# Side-chain choices in a minibinder against a Natrinema Hsp20 protein

The target is an Hsp20/alpha crystallin family protein from Natrinema, possibly a single domain of it: MTPVPQYATWEEHRRALSQTAEEARSQHAVPRPAIEIINEPESITVSAQLPGFESDNIQIKSTDTMLTISATRDEYEGEGETLHSEWHSDVQRTIPLPVPTNPDKAEVTYESGILKITLPKEEGQQVTIPI

The starting design is an 87-residue minibinder: GIVEIATIPIEVKDLDEVAKAIREVLEDNPSLNIILSIFDEDGVLISIWTIEREDGREYIQSYEIDPIKVGSTITMTFWGEVDDDDQ

The two are predicted to dock like this:
Amino acid sequence: MTPVPQYATWEEHRRALSQTAEEARSQHAVPRPAIEIINEPESITVSAQLPGFESDNIQIKSTDTMLTISATRDEYEGEGETLHSEWHSDVQRTIPLPVPTNPDKAEVTYESGILKITLPKEEGQQVTIPI
Amino acid sequence: GIVEIATIPIEVKDLDEVAKAIREVLEDNPSLNIILSIFDEDGVLISIWTIEREDGREYIQSYEIDPIKVGSTITMTFWGEVDDDDQ
Repeated sequence: MTPVPQYATWEEHRRALSQTAEEARSQHAVPRPAIEIINEPESITVSAQLPGFESDNIQIKSTDTMLTISATRDEYEGEGETLHSEWHSDVQRTIPLPVPTNPDKAEVTYESGILKITLPKEEGQQVTIPI
Repeated sequence: GIVEIATIPIEVKDLDEVAKAIREVLEDNPSLNIILSIFDEDGVLISIWTIEREDGREYIQSYEIDPIKVGSTITMTFWGEVDDDDQ
């Protein structure tokens, strides 16, 4: 006989918490981009969902352990009229990084509404001590 | 199943303390899948992280409901995935 767990499987638990966070964000919270971090042996890659922004309106600031992504939307300046808009114009996310990085060597792309930032990890130094 | 592996209250003097605490738990538990829930001082959920490990890589998804305020106290609860016993 296999006992039925009182808690959901990993995937069900993860999905339930993500749904709770998404519902809370959608009510009255300032919009926050969804973030994925891939931690690889020599680097991390941070991907942020930032659809609808121009690359010139995206700002990235980083220390060795903190990453801040800011973005603003341009105001409409065309000849049409704005009939209805509920867009939030600015987003900002500060992300503590799980490992120290070297932001001077960051590589950045923005394609199809995805901002991708690759940060090399800091290397430890090994010093040979002379006799 | 899923078990609580750490609950860490932090008085946030800067965000580097949060990054350090996350790093230490991840380093202490290098083979577990982890969910991190961050609560403000009123017990309200302000962020969720999911950490999945595969093939020497970590895949982290981070959801922010509210930003962490410098000068506030937060509670970080880490849950790890462990195998259920067959018996």

At the centre of the site, the binder's fourth strand pairs with a target strand through backbone hydrogen bonds to Ile35, Ile37 and Asn39. The binder's sheet also meets the target helix bearing Trp10, His13, Arg14 and Leu17, while its first helix lies against target Met66, Pro96, Pro98 and Pro100.

All structures and binding outcomes here are computational estimates, and none has been measured. Each variant is made from the running best, initially the starting design, and compared with it.

## 1. I2Y

Binder Ile2, on the first strand, rests against target Trp10 and His13. With tyrosine here, binding is predicted to weaken relative to the running best. The variant cannot be placed reliably on the target, so its contacts are unknown. The larger ring may fit poorly beside two aromatic side chains, and Ile2 stays.

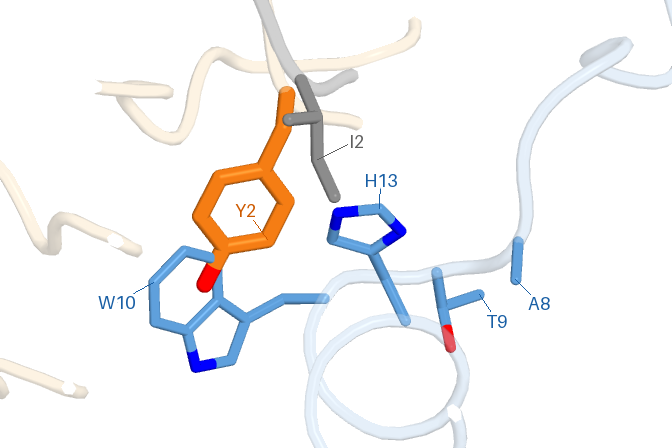
I2Y is laid onto the earlier design's pose, with the old side chain gray, the new one orange, and target Ala8, Thr9, Trp10 and His13 blue. The close-ups each come from a single predicted structure, whose polar contacts are dashed; only those that persist from model to model count as bonds in the text.

## 2. E58D

Binder Glu58, on the fourth strand, pairs its backbone with target Asn39, with further hydrogen bonding and packing to that residue. Carrying E58D, the binder is expected to attach far more firmly, and this variant becomes the running best.

Aspartate keeps the same interactions, and binder Trp49 gains contact with target Ile37. A side chain shorter by one methylene, with the same charge, may let the paired strands settle better, although the local contacts do not explain so large a gain.

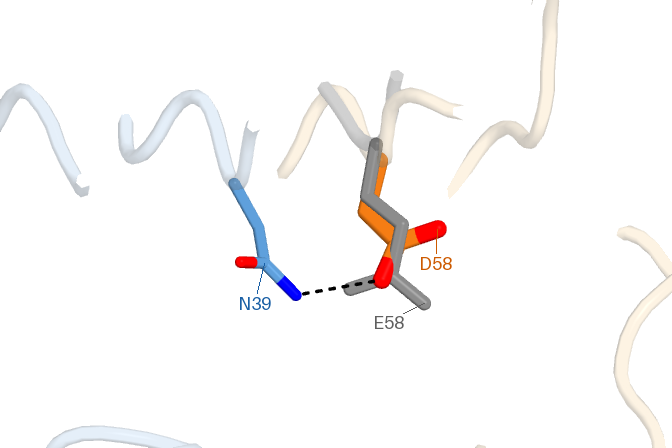
E58D is shown with target Asn39.

## 3. I65L

Binder Ile65, in the loop after the fourth strand, touches Ala21, Ala24 and Arg25 on the target helix. In the prediction, I65L seems neutral for binding. Leucine keeps the alanine contacts but loses Arg25, suggesting that either aliphatic shape can cover this patch. Ile65 is retained.

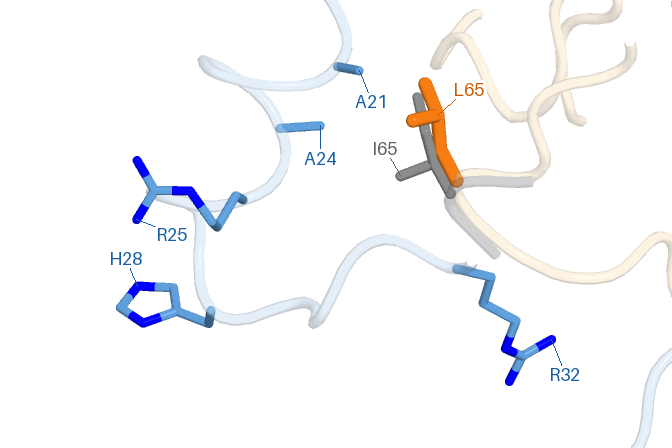
I65L is shown with target Ala21, Ala24, Arg25, His28 and Arg32.

## 4. E64W

Binder Glu64, on the fourth strand, lies against target Arg32 and Arg93 and forms salt bridges with them. In the E64W variant, modelled binding is far weaker than in the running best, and no dependable bound arrangement emerges. Tryptophan probably fails because it puts neutral bulk where the arginines favor a negative charge. Glu64 stays.

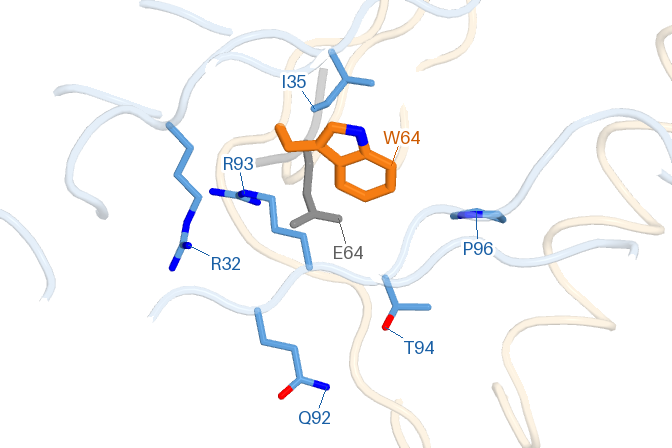
E64W is shown with target Arg32, Ile35, Gln92, Arg93, Thr94 and Pro96.

## 5. L26K

Binder Leu26, in the first helix, only grazes target Pro98. The computed effect of L26K is a large reduction in binding, so leucine is kept. Lysine makes no lasting contact with the target. Losing so slight a contact hardly explains the result; perhaps the charge disturbs the hydrophobic packing that positions the binder's helix.

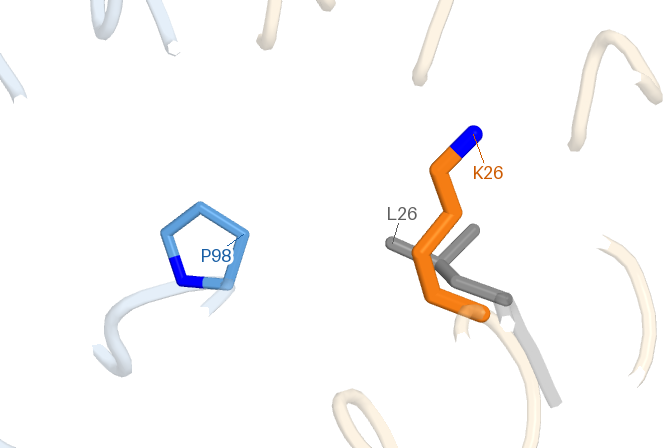
L26K is shown with target Pro98.

## 6. P67H

Binder Pro67 sits in a loop, in marginal contact with target Arg32. The P67H variant is predicted to engage the target much less strongly and is set aside. Histidine brushes Arg32 just as lightly, so the contacts offer no explanation. Proline restricts backbone motion and may help hold nearby binder Glu64 and Ile65 in place.

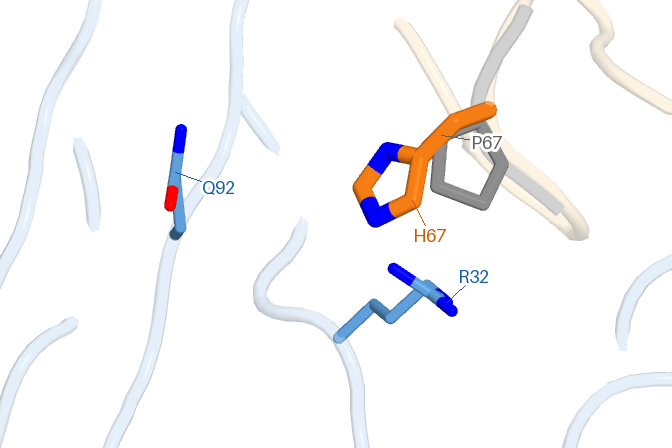
P67H is shown with target Arg32 and Gln92.

## 7. N33S

Binder Asn33, in the loop before the second strand, lies against target Trp10. For N33S, the prediction is greatly weakened binding, with no trustworthy placement of the binder. Serine may be too short to reach the indole ring, or it may support a different loop shape. Asn33 remains.

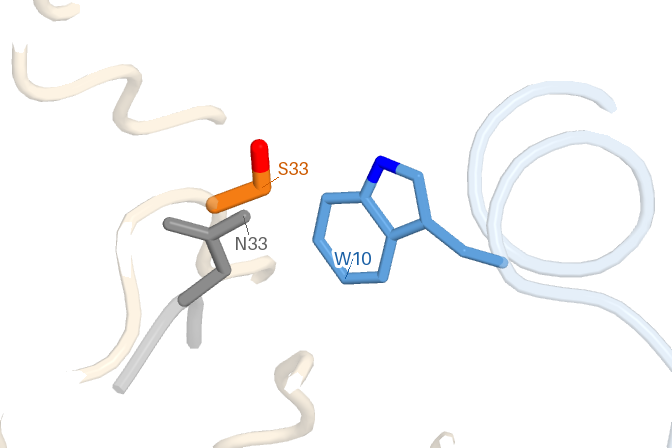
N33S is shown with target Trp10.

## 8. R57E

Binder Arg57, on the fourth strand, packs against target Glu40 and forms a salt bridge with it. Carrying R57E, the binder is expected to attach far less firmly, so arginine stays. The modelled complex is too uncertain to yield contacts, but reversing the charge plausibly turns attraction into repulsion at this end of the paired strands.

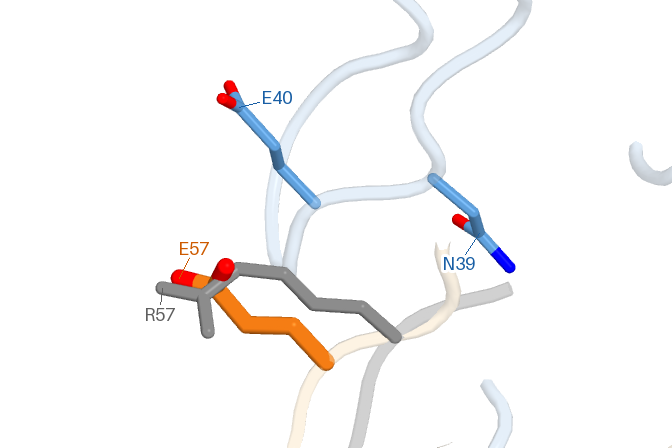
R57E is shown with target Asn39 and Glu40.

## 9. E81S

Binder Glu81, on the fifth strand, is another neighbor of target Trp10. E81S seems to hurt predicted binding severely and is not kept. Serine still touches Trp10, which leaves the loss unexplained by contacts alone. Glutamate's greater length or its charge may matter here.

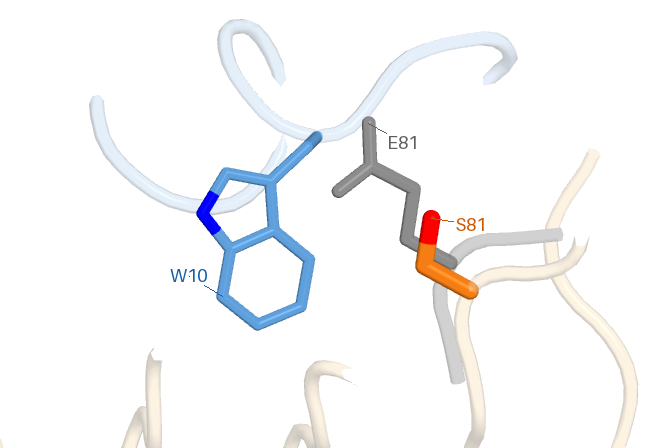
E81S is shown with target Trp10.

## 10. Y59F

Binder Tyr59, on the fourth strand, leans on target Ile38. In the Y59F variant, computed binding is about as strong as in the running best. Phenylalanine preserves the contact, suggesting that the ring does the work and the hydroxyl is dispensable. The running best keeps Tyr59.

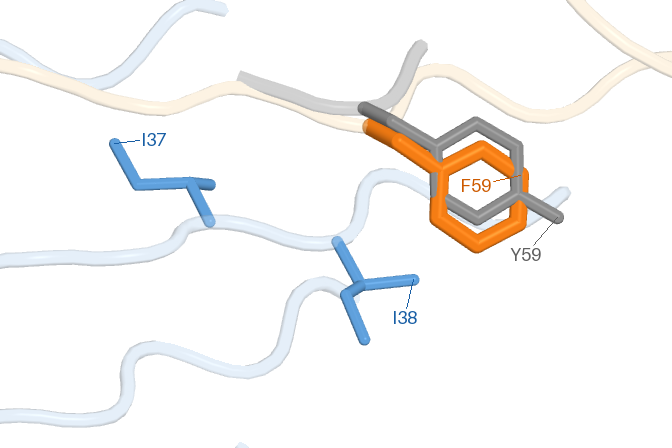
Y59F is shown with target Ile37 and Ile38.

## 11. L15M

Binder Leu15, in the first helix, contacts target Met66 and Thr94. The predicted effect of L15M is roughly neutral, and leucine is retained. Methionine keeps these partners and also reaches target Pro96, while binder Gln61 gains packing and a hydrogen bond with target Glu36. The cost of ordering a more flexible side chain may offset these additions.

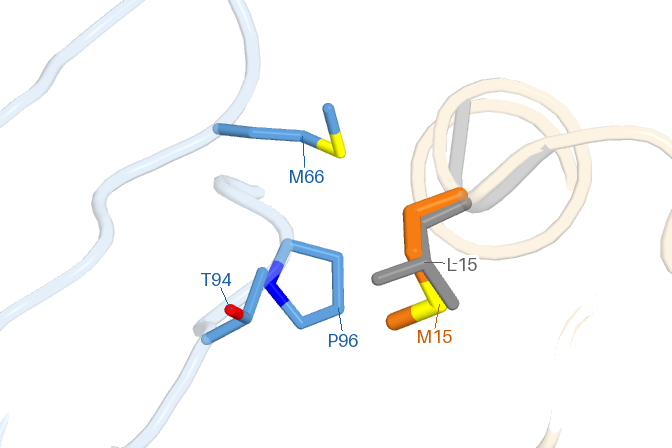
L15M is shown with target Met66, Thr94 and Pro96.

## 12. T50I

Binder Thr50, on the third strand, scarcely reaches target Arg14. The T50I variant is modelled to engage the target more strongly, making E58D+T50I the running best.

Isoleucine packs against target Arg14 and Ser18. Elsewhere, binder Trp49 gains contact with target Ile95, and binder Gln61 touches and hydrogen-bonds to target Glu36. Isoleucine shares the beta branching that suits threonine to a strand, and its larger nonpolar surface probably fills the space against the target helix better.

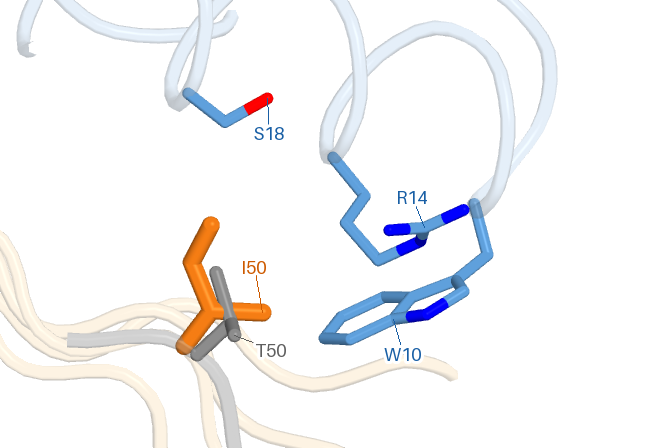
T50I is shown with target Trp10, Arg14 and Ser18.

## 13. R23W

Binder Arg23, in the first helix, lies across target Pro98 and Pro100. With R23W, predicted binding is weakened relative to the running best, so arginine stays.

Tryptophan contacts target Leu97, Pro98 and Val99 but misses Pro100. Binder Val18, Trp49 and Tyr63 also lose their respective contacts with target Pro96, Ile95 and Ala34. Accommodating the broad ring may shift the binder at the expense of packing elsewhere.

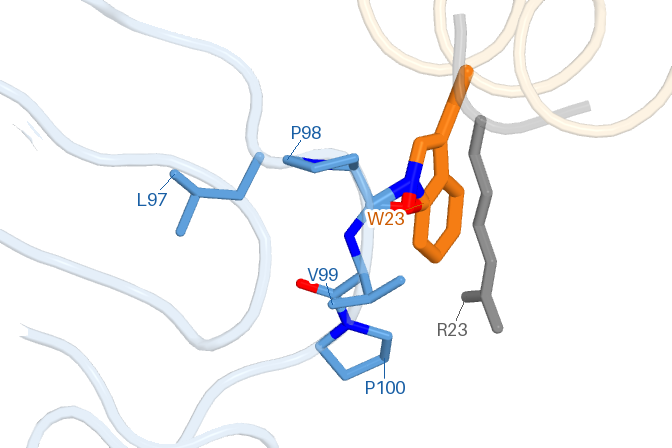
R23W is shown with target Leu97, Pro98, Val99 and Pro100.

## 14. D58E

Binder Asp58 packs against and hydrogen-bonds to target Asn39, and this substitution restores the original glutamate with Ile50 now present. Carrying D58E, the binder is expected to attach less firmly, and Asp58 is kept.

The Asn39 interactions persist, but binder Val18 loses target Pro96 and binder Trp49 loses target Ile37. That Trp49 contact appears with aspartate and disappears with glutamate, supporting the inference that side-chain length here affects how the wider interface settles.

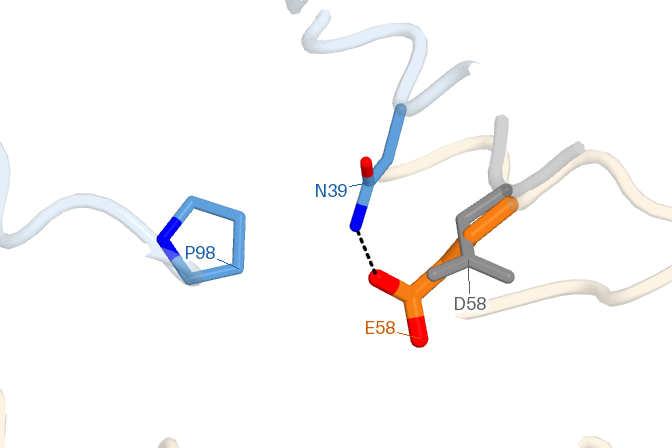
D58E is shown with target Asn39 and Pro98.

## 15. I60Y

Binder Ile60, midway along the fourth strand, meets target Ile37 through both backbone hydrogen bonding and packing. I60Y seems to hurt modelled binding greatly, leaving no reliable picture of the complex. Tyrosine may be too bulky for this space and push the paired strands apart. Ile60 stays.

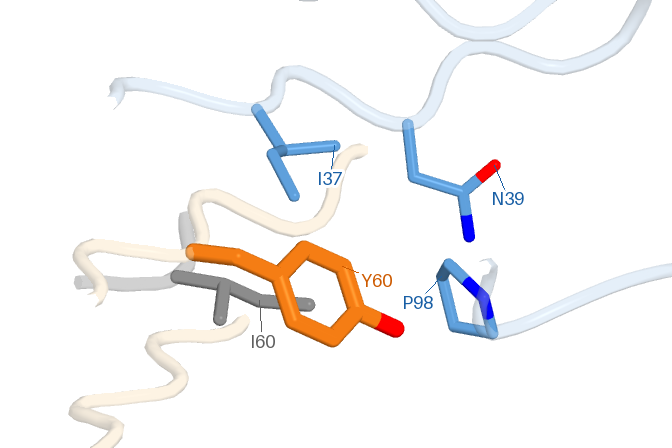
I60Y is shown with target Ile37, Asn39 and Pro98.

## 16. E52T

Binder Glu52, on the third strand, packs against and hydrogen-bonds to target Trp10. It also forms a salt bridge with target Arg14, while sitting near the like charge of target Glu11. In the E52T variant, predicted binding is weaker than in the running best, so glutamate remains.

Threonine holds no consistent target contact. Binder Ile35 gains target Arg14 but loses Leu17, and binder Ile50 and Gln61 lose packing with target Ser18 and Glu36, respectively. Glutamate's favorable interactions apparently outweigh any repulsion from Glu11.

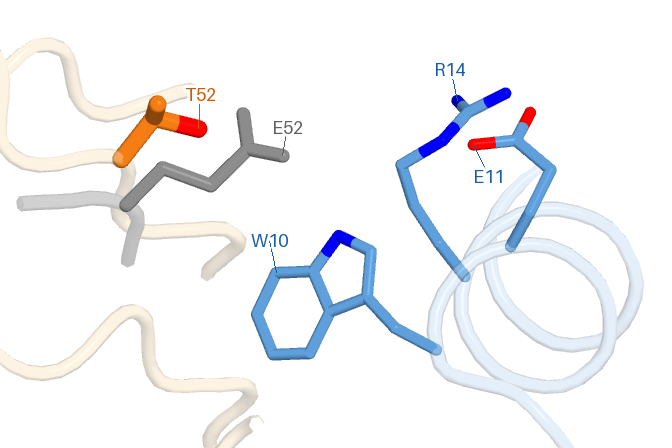
E52T is shown with target Trp10, Glu11 and Arg14.

## 17. R23L

Binder Arg23, which spans target Pro98 and Pro100, is now replaced by leucine. The computed effect on binding is a large reduction, and arginine is retained.

Leucine touches only Pro98, and binder Tyr63 loses target Ala34. Leucine and tryptophan both give up the positive charge and the Pro100 contact, so arginine's reach or charge probably matters. Tryptophan's additional packing may explain its milder loss.

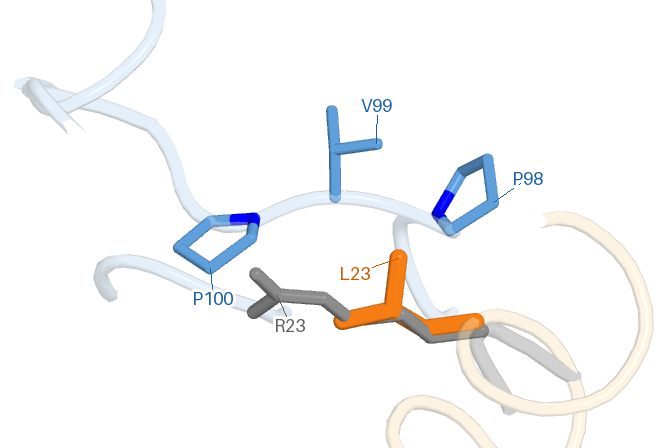
R23L is shown with target Pro98, Val99 and Pro100.

## The final design and what the target wants

The overall best design is E58D+T50I: GIVEIATIPIEVKDLDEVAKAIREVLEDNPSLNIILSIFDEDGVLISIWIIEREDGRDYIQSYEIDPIKVGSTITMTFWGEVDDDDQ

It is predicted to bind far better than the starting design, and its interface is modelled with confidence.

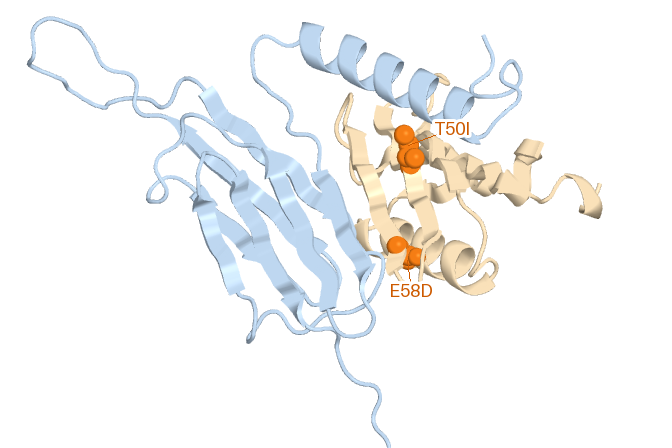
The whole final complex shows the target in pale blue and the binder in pale orange, with the E58D+T50I side chains as orange spheres.

The predictions favor a binder strand paired with target Ile35 to Asn39, carrying a short acidic residue at 58 and a compact hydrophobic one at 60. Complementary charges flank this pairing, with binder Arg57 facing target Glu40 and binder Glu64 facing target Arg32 and Arg93.

Against the target helix, they favor nonpolar, branched Ile50, with binder Ile2, Asn33, Glu52 and Glu81 gathered around target Trp10. Over the target's proline-rich stretch, they favor the long, charged binder Arg23, alongside packing from binder Trp49, which is not itself varied.

Conservative hydrophobic substitutions at binder positions 15, 59 and 65 are tolerated without predicted gain. The predictions argue against large aromatic rings at 2, 23, 60 and 64, smaller side chains at 23, 33, 52 and 81, and charge reversal at 57. They also favor keeping binder Leu26 and Pro67, even though these residues hardly touch the target.